# Side-chain swaps in a minibinder against a flavin reductase-like protein

The target is a flavin reductase-like domain-containing protein from Bacillota, and the sequence used may represent a single domain. The binding site spans a glycine-rich helix and its flanking loops, a stretch of strand, and several nearby basic side chains.

Target sequence: MSRDVTYNELSAKALEILRKGAFLTTAGNNKINTMTIGWGNIGIAWQKPVFMVMVRPSRYTYELIEKSNEFTVSIPFKDMGRALGICGSKSGRELDKFAAAGLKTVAAKKISTPVIADCGLHYECKVIYKQEMIPEQLAAADQSACYPSGDYHTLYFGEIVASYIDY

Starting minibinder, 88 residues: SKGLTPEEETEATIAELDLLVDVMDGMMEEMWMFVEPELIPEAREDYKKVRKEGLAVLKSGDVDEARAMIEVIRKFFKKFFGFDITPV

Computed backbone of the complex, before any changes:
């Protein structure tokens, strides 16, 4: 059960929650992965509502999003701190993140990539532009603070093709 | 415990500690900026000590020390990230 919202109707709330974490979900080759994100933008570009997400090439999500050109962002409206912590790990640990985090998926409305069940607010996105970061274009202080070991993000700009809350 | 043998309880406790160390590593590497700025130096200091102890306990396999270490890590998450890592 869900209620459609416009892309910006709850964007202030979504961005506030994003500071504490949200779920970036990708799928491909019969695999689904989710990871915790804390950085992103919601706005307008190329005459479209877009959600920009950032993914390091070292994360499994990178392989999937490069193949699918889709992603979903699920913004938790409840305390999901343990799940956010588990999905934030990129350790070499091989575990079923969904089982460990107590997470389930439900089918998306517009794309093949699912959303996190019982989460809150969802954005379904189709990638329309990506940009590998150019390190020298980032201010030196931010380079040092955020990328001491490299592994710079790729920026993915996804057209928001659906946005809705579940309840 | 849900009727687990002492061996099963030990394995579950060690597995939980192993998971929490991995989660702590990920959060400190990827999400440290969510710690209040004035607390970041303390979080980095505490992380180093807590991680070192956690790995030593995992190597030893002492279940009583693992239970104590799990509580230390739970307090770490509550203090610096503002959530309780306790299973639901």
């Amino acid at each position: 059960m869900s209620r459609d919202v416009t892309y910006n109707e709850l964007s202030a709330k979504a961005l506030e929650i994003l500071r504490k974490g949200a779920f970036l979900t990708t799928a491909g080759n019969n695999k689904i992965n989710t990871m915790t994100i804390g950085w992103g933008n919601i706005g307008i570009a190329w005459q479209k509502p877009v959600f920009m997400v950032m993914v390091r090439p070292s994360r499994y999500t990178y392989e999937l999003i490069e193949k699918s050109n889709e992603f979903t962002v699920s913004i938790p409206f409840k305390d999901m701190g343990r799940a956010l912590g588990i999905c934030g790990s990129k350790s070499g640990r091989e575990l079923d993140k969904f089982a460990a985090a107590g997470l389930k998926t439900v089918a998306a409305k517009k794309i093949s990539t699912p959303v996190i069940a019982d989460c809150g607010l969802h954005y379904e996105c189709k990638v329309i532009y990506k940009q590998e970061m150019i390190p020298e274009q980032l201010a030196a202080a931010d380079q040092s603070a955020c990328y001491p070991s490299g592994d710079y993000h790729t920026l993915y700009f996804g057209e928001i093709v659906a946005s809705y809350i579940d309840y | 415990s849900k009727g687990l043998t002492p061996e099963e309880e030990t394995e579950a406790t060690i597995a939980e500690l192993d998971l929490l160390v991995d989660v702590m590593d990920g959060m400190m590497e990827e999400m440290w900026m969510f710690v209040e700025p004035e607390l970041i130096p303390e979080a980095r200091e505490d992380y180093k000590k807590v991680r070192k102890e956690g790995l030593a306990v995992l190597k030893s396999g002492d279940v009583d020390e693992a239970r104590a270490m799990i509580e230390v890590i739970r307090k770490f998450f509550k203090k610096f990230f503002g959530f309780d890592i306790t299973p639901v």

All structures and effects described here are computed, by comparing predicted interfaces, and none is measured. Each variant is made from the parent, meaning the best design so far, and is judged against it. Residues belong to the binder unless attributed to the target.

Initially, the binder's first helix lays Leu19, Val23 and Met27 along target Gly85 and Ile86, while Met33 and Phe34 reach target Trp39 and Gly38, respectively. The binder's C-terminal loop lies against target Gly81 and Arg82.

## The C-terminal loop and the end of helix 1

Once Ile85 is changed to Glu, the binder is predicted to bind far more loosely. Ile85 rests against target Arg82 and forms a backbone hydrogen bond to it, whereas the variant cannot be placed reliably on the target. Although glutamate could in principle pair with arginine, this position appears to need nonpolar contact.

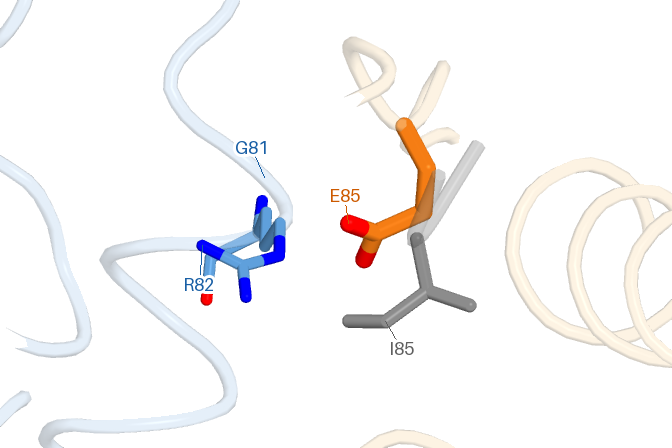
Ile85 to Glu beside target Gly81 and Arg82, with the old side chain gray, the new one orange and target residues blue. Throughout, dashed lines are the polar contacts of just the one model drawn; the discussion ignores those that don't recur across predictions.

Carrying Met33 to Arg and Asp84 to Lys, the binder is expected to attach much less firmly. In the parent, Met33 lies against target Trp39 and Asp84 only grazes target Arg82; the variant has no dependable binding mode. Added positive charge may suit this basic site poorly, but the swaps cannot be judged separately.

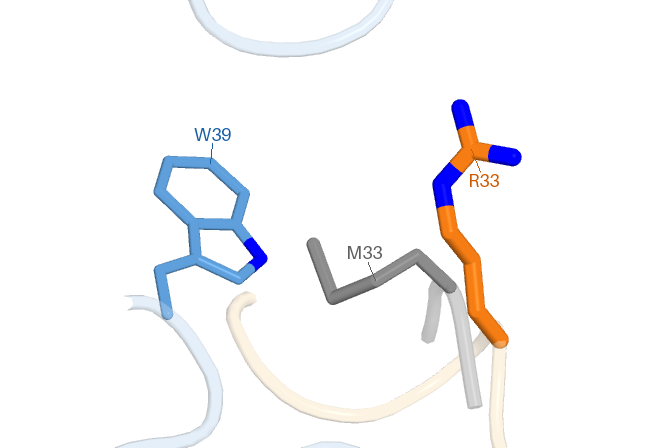
Met33 to Arg beside target Trp39.

The predicted outcome of Phe83 to Trp is improved engagement of the target. Phenylalanine touches target Gly81, while tryptophan also covers target Leu84 and Gly85 and hydrogen-bonds to the backbone of target Lys20. The larger ring and its NH donor plausibly account for the gain, which comes despite Glu30 losing its salt bridges. This variant becomes the parent.

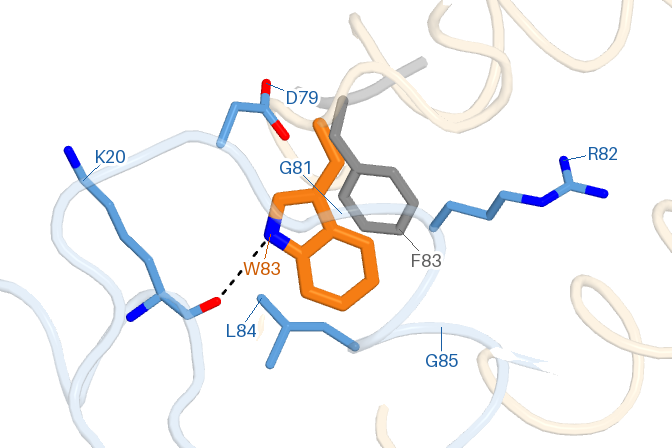
Phe83 to Trp among target Lys20, Gly81, Leu84 and Gly85.

Ile85 to Leu makes the modelled binder stick less tightly. Leucine keeps the packing and backbone hydrogen bond with target Arg82 and additionally reaches target Gly81, while Phe34 trades target Ile37 for Arg19. These contacts do not readily explain the loss.

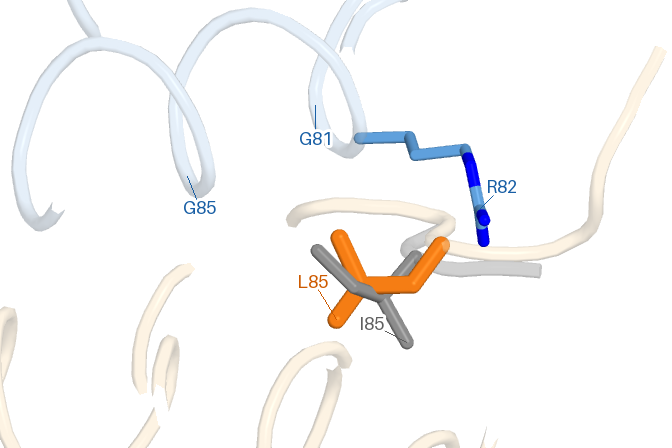
Ile85 to Leu near target Gly81, Arg82 and Gly85.

## Along helix 1

Following Leu19 to Ile and Phe34 to Arg, the binder is predicted to bind far less tightly. Phe34 nestles among target Lys20, Gly21, Thr36, Ile37 and Gly38, of which arginine retains only Lys20, adding a hydrogen bond to its backbone. Ile19 makes no lasting contact, and the binder shifts. Lost aromatic packing is a likely contributor, although this pair does not isolate it.

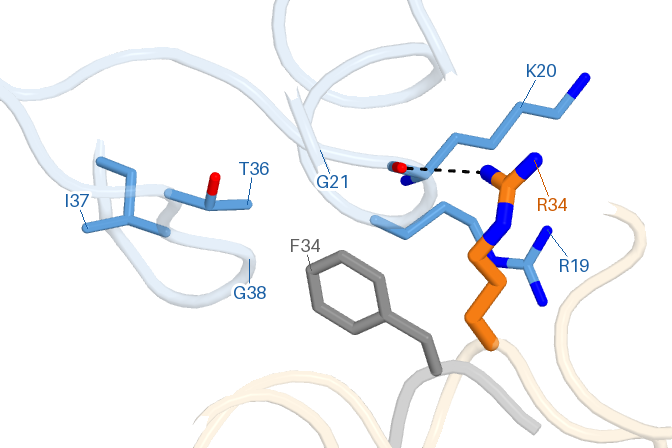
Phe34 to Arg among target Lys20, Gly21, Thr36, Ile37 and Gly38.

Glu11 to Lys leaves computed binding about where it was. Neither side chain engages the target consistently, which probably explains why the charge reversal is tolerated. The parent keeps Glu11.

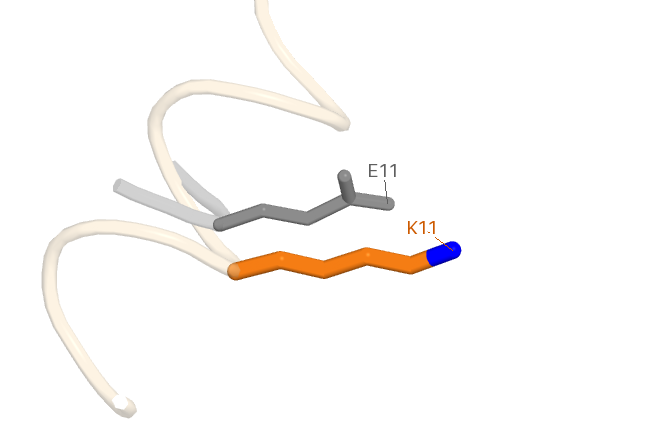
Glu11 to Lys, with no target residue near enough to be drawn.

With Leu19 to Ile alone, the binder is predicted to hold the target more loosely. Leucine only brushes target Arg82, Ile86 and Lys90, whereas isoleucine settles against Ile86. However, Met27 and Met31 lose contact with target Ser89 and Gly88, respectively, and Ile85 loses its backbone hydrogen bond. The β-branched side chain may improve local contact at the expense of the wider fit, and Leu19 is retained.

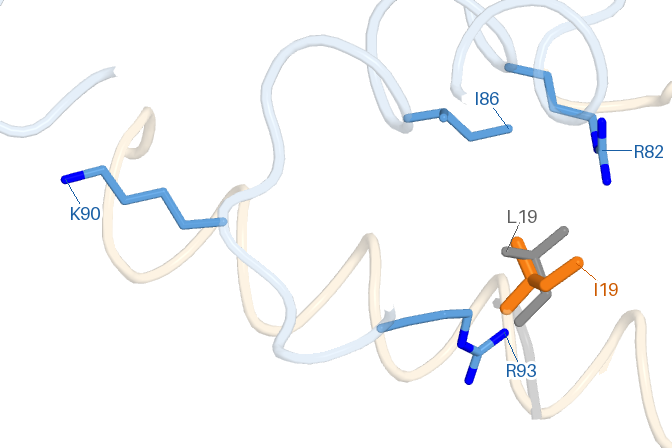
Leu19 to Ile near target Arg82, Ile86, Lys90 and Arg93.

Carrying Asp22 to Glu, the binder is expected to attach with about equal firmness. The aspartate's salt bridge to target Lys90 gives way to a glancing contact with target Ser89, suggesting that this bridge contributes little. The swap is not kept.

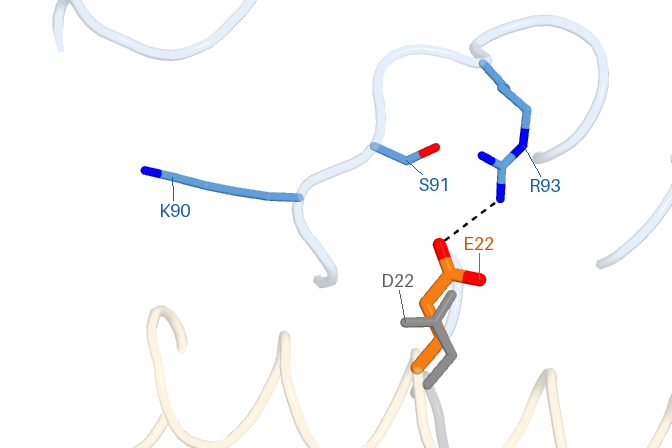
Asp22 to Glu near target Lys90, Ser91 and Arg93.

For Met31 to Val, the computed outcome is better engagement. Methionine touches target Thr36 and Gly88, while the shorter valine touches only Gly88, and the binder repositions. Leu19 now meets target Ala100, Asp22 leaves target Lys90 for Ser91 and Arg93, and Val23 and Met27 move off target Gly85. A smaller side chain may let the helix seat more favorably. This variant becomes the parent.

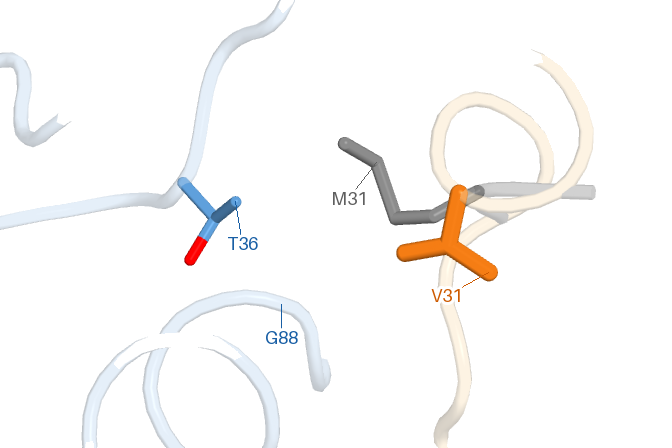
Met31 to Val beside target Thr36 and Gly88.

Put simply, Phe34 to Asn makes the modelled binder stick far less tightly. The ring spans target Arg19 through Gly21 and Thr36 through Gly38, but asparagine reaches only target Lys20, and the binder shifts. As with arginine, a polar side chain seems unable to replace a flat ring over a surface left open by glycines. Phe34 stays.

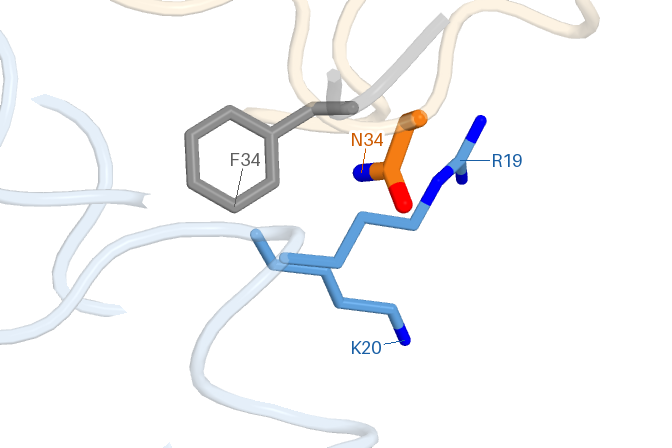
Phe34 to Asn near target Arg19 and Lys20, with the old binder overlaid on the new pose.

Following Asp22 to Glu in the Val31 parent, the binder is predicted to bind about as tightly as before. Aspartate here hydrogen-bonds to target Ser91 and forms a salt bridge with target Arg93; glutamate instead hydrogen-bonds to the backbone of target Gly92. This target loop appears to accommodate either acid, and the parent is unchanged.

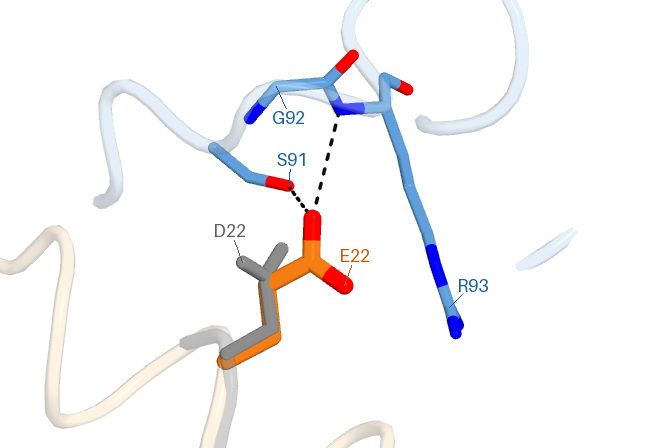
Asp22 to Glu beside target Ser91, Gly92 and Arg93.

## The patches around target Arg82 and Trp39

Together, Trp83 to Phe and Asp84 to Glu push predicted binding sharply downward. In the parent, Trp83 bonds to the backbone of target Lys20, and Asp84 shares a main-chain hydrogen bond with target Arg82 while lying near target Asp79. No reliable placement emerges for the variant. Removing the indole and extending an acid near a like charge could both contribute.

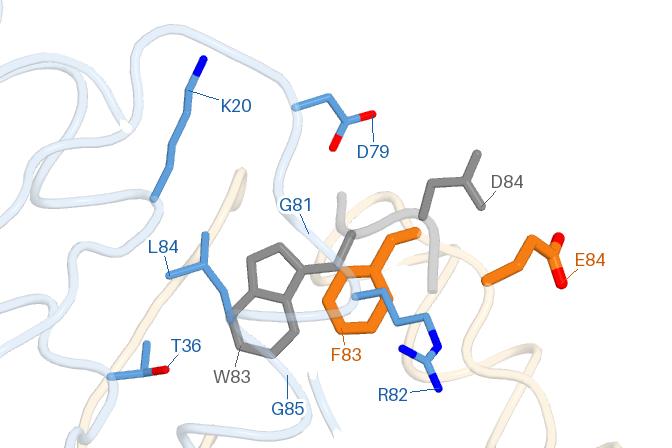
Trp83 to Phe and Asp84 to Glu near target Lys20, Asp79, Gly81 and Arg82.

Once Ile85 to Leu is made in the Val31 parent, the binder is predicted to bind more tightly. Both residues lie against target Arg82 and form a backbone hydrogen bond to it, so local contacts do not explain the gain. The same swap is unfavorable alongside Met31, suggesting that its effect depends on how the binder is seated. Leu85 is carried forward.

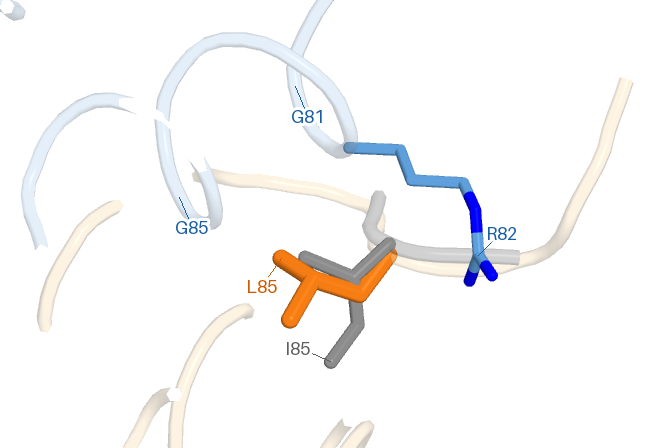
Ile85 to Leu beside target Gly81, Arg82 and Gly85.

Carrying Trp32 to Val and Met33 to Ile, the binder is expected to attach more firmly. Trp32 has no persistent contact in the parent, whereas valine meets target Trp39 and Cys146. Ile33 preserves the methionine's contacts with target Gly38 and Trp39. Elsewhere, Glu36 gains a salt bridge to target Arg19, and Gly26 loses hydrogen bonds to target Ser89 and Lys90. Compact nonpolar side chains may fit this patch better, although neither swap can be credited alone. Both enter the parent.

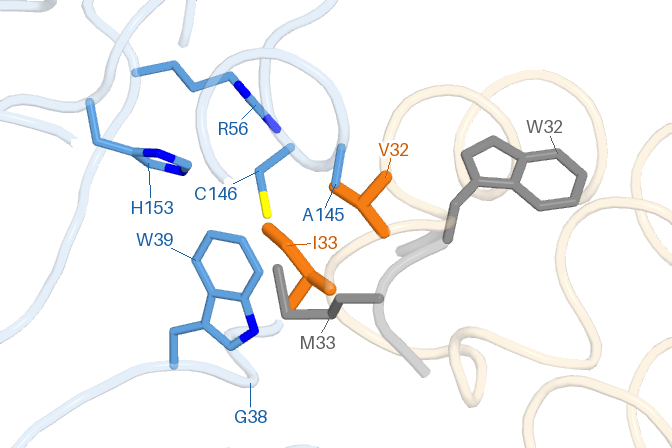
Trp32 to Val and Met33 to Ile near target Gly38, Trp39 and Cys146.

The predicted outcome of Trp83 to Phe with Thr86 to Gln is weaker engagement. Phenylalanine still covers target Gly81, Leu84 and Gly85, but lacks the contact with target Thr36 and the hydrogen bond to target Lys20. Asp84 and Leu85 lose their backbone bonds to target Arg82, and Pro87 no longer rests on it. Position 86 only skims that arginine in either form, so the missing indole is the likelier, though unproven, cause. Neither swap is kept.

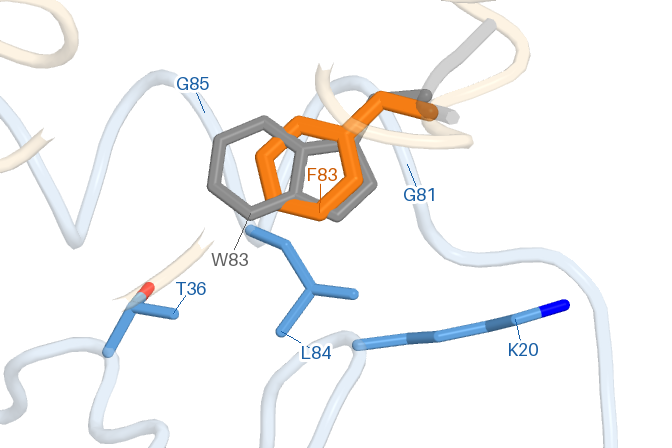
Trp83 to Phe among target Lys20, Thr36, Gly81, Leu84 and Gly85.

## The interface as a whole

The best design combines Met31 to Val, Trp32 to Val, Met33 to Ile, Phe83 to Trp and Ile85 to Leu. It is predicted to bind far better than the starting design, with a confidently modelled interface.

Final sequence: SKGLTPEEETEATIAELDLLVDVMDGMMEEVVIFVEPELIPEAREDYKKVRKEGLAVLKSGDVDEARAMIEVIRKFFKKFFGWDLTPV

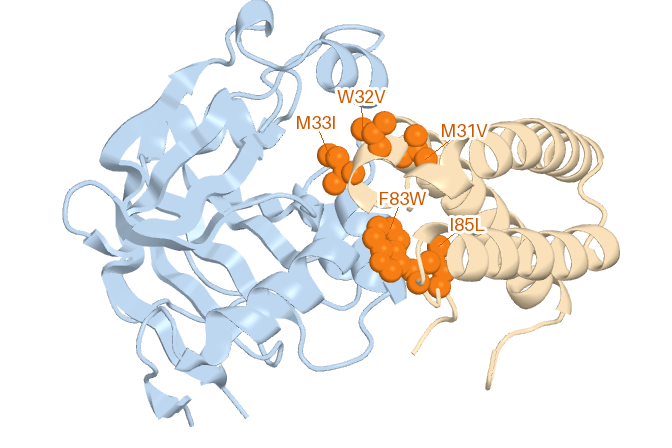
The final complex, with the target pale blue, the binder pale orange and side chains that differ from the start as orange spheres.

The predictions favor aromatic anchors at positions 34 and 83: phenylalanine over target Thr36 through Gly38, and tryptophan against the glycine-rich helix, within hydrogen-bonding reach of the target Lys20 backbone. They also favor valine at 31 and compact nonpolar residues at 32 and 33, tested as a pair, beside target Trp39. Position 85 suits an aliphatic side chain against target Arg82, with the choice of leucine or isoleucine depending on the surrounding design.

In the final model, Glu16, Glu29, Glu30 and Glu36 pair with the site's basic residues, although their contributions are untested, and position 22 accepts either acid in the parents examined. The predictions argue against polar replacements for Phe34, phenylalanine in place of Trp83, glutamate at 85, isoleucine at 19, and positive charges introduced together at 33 and 84.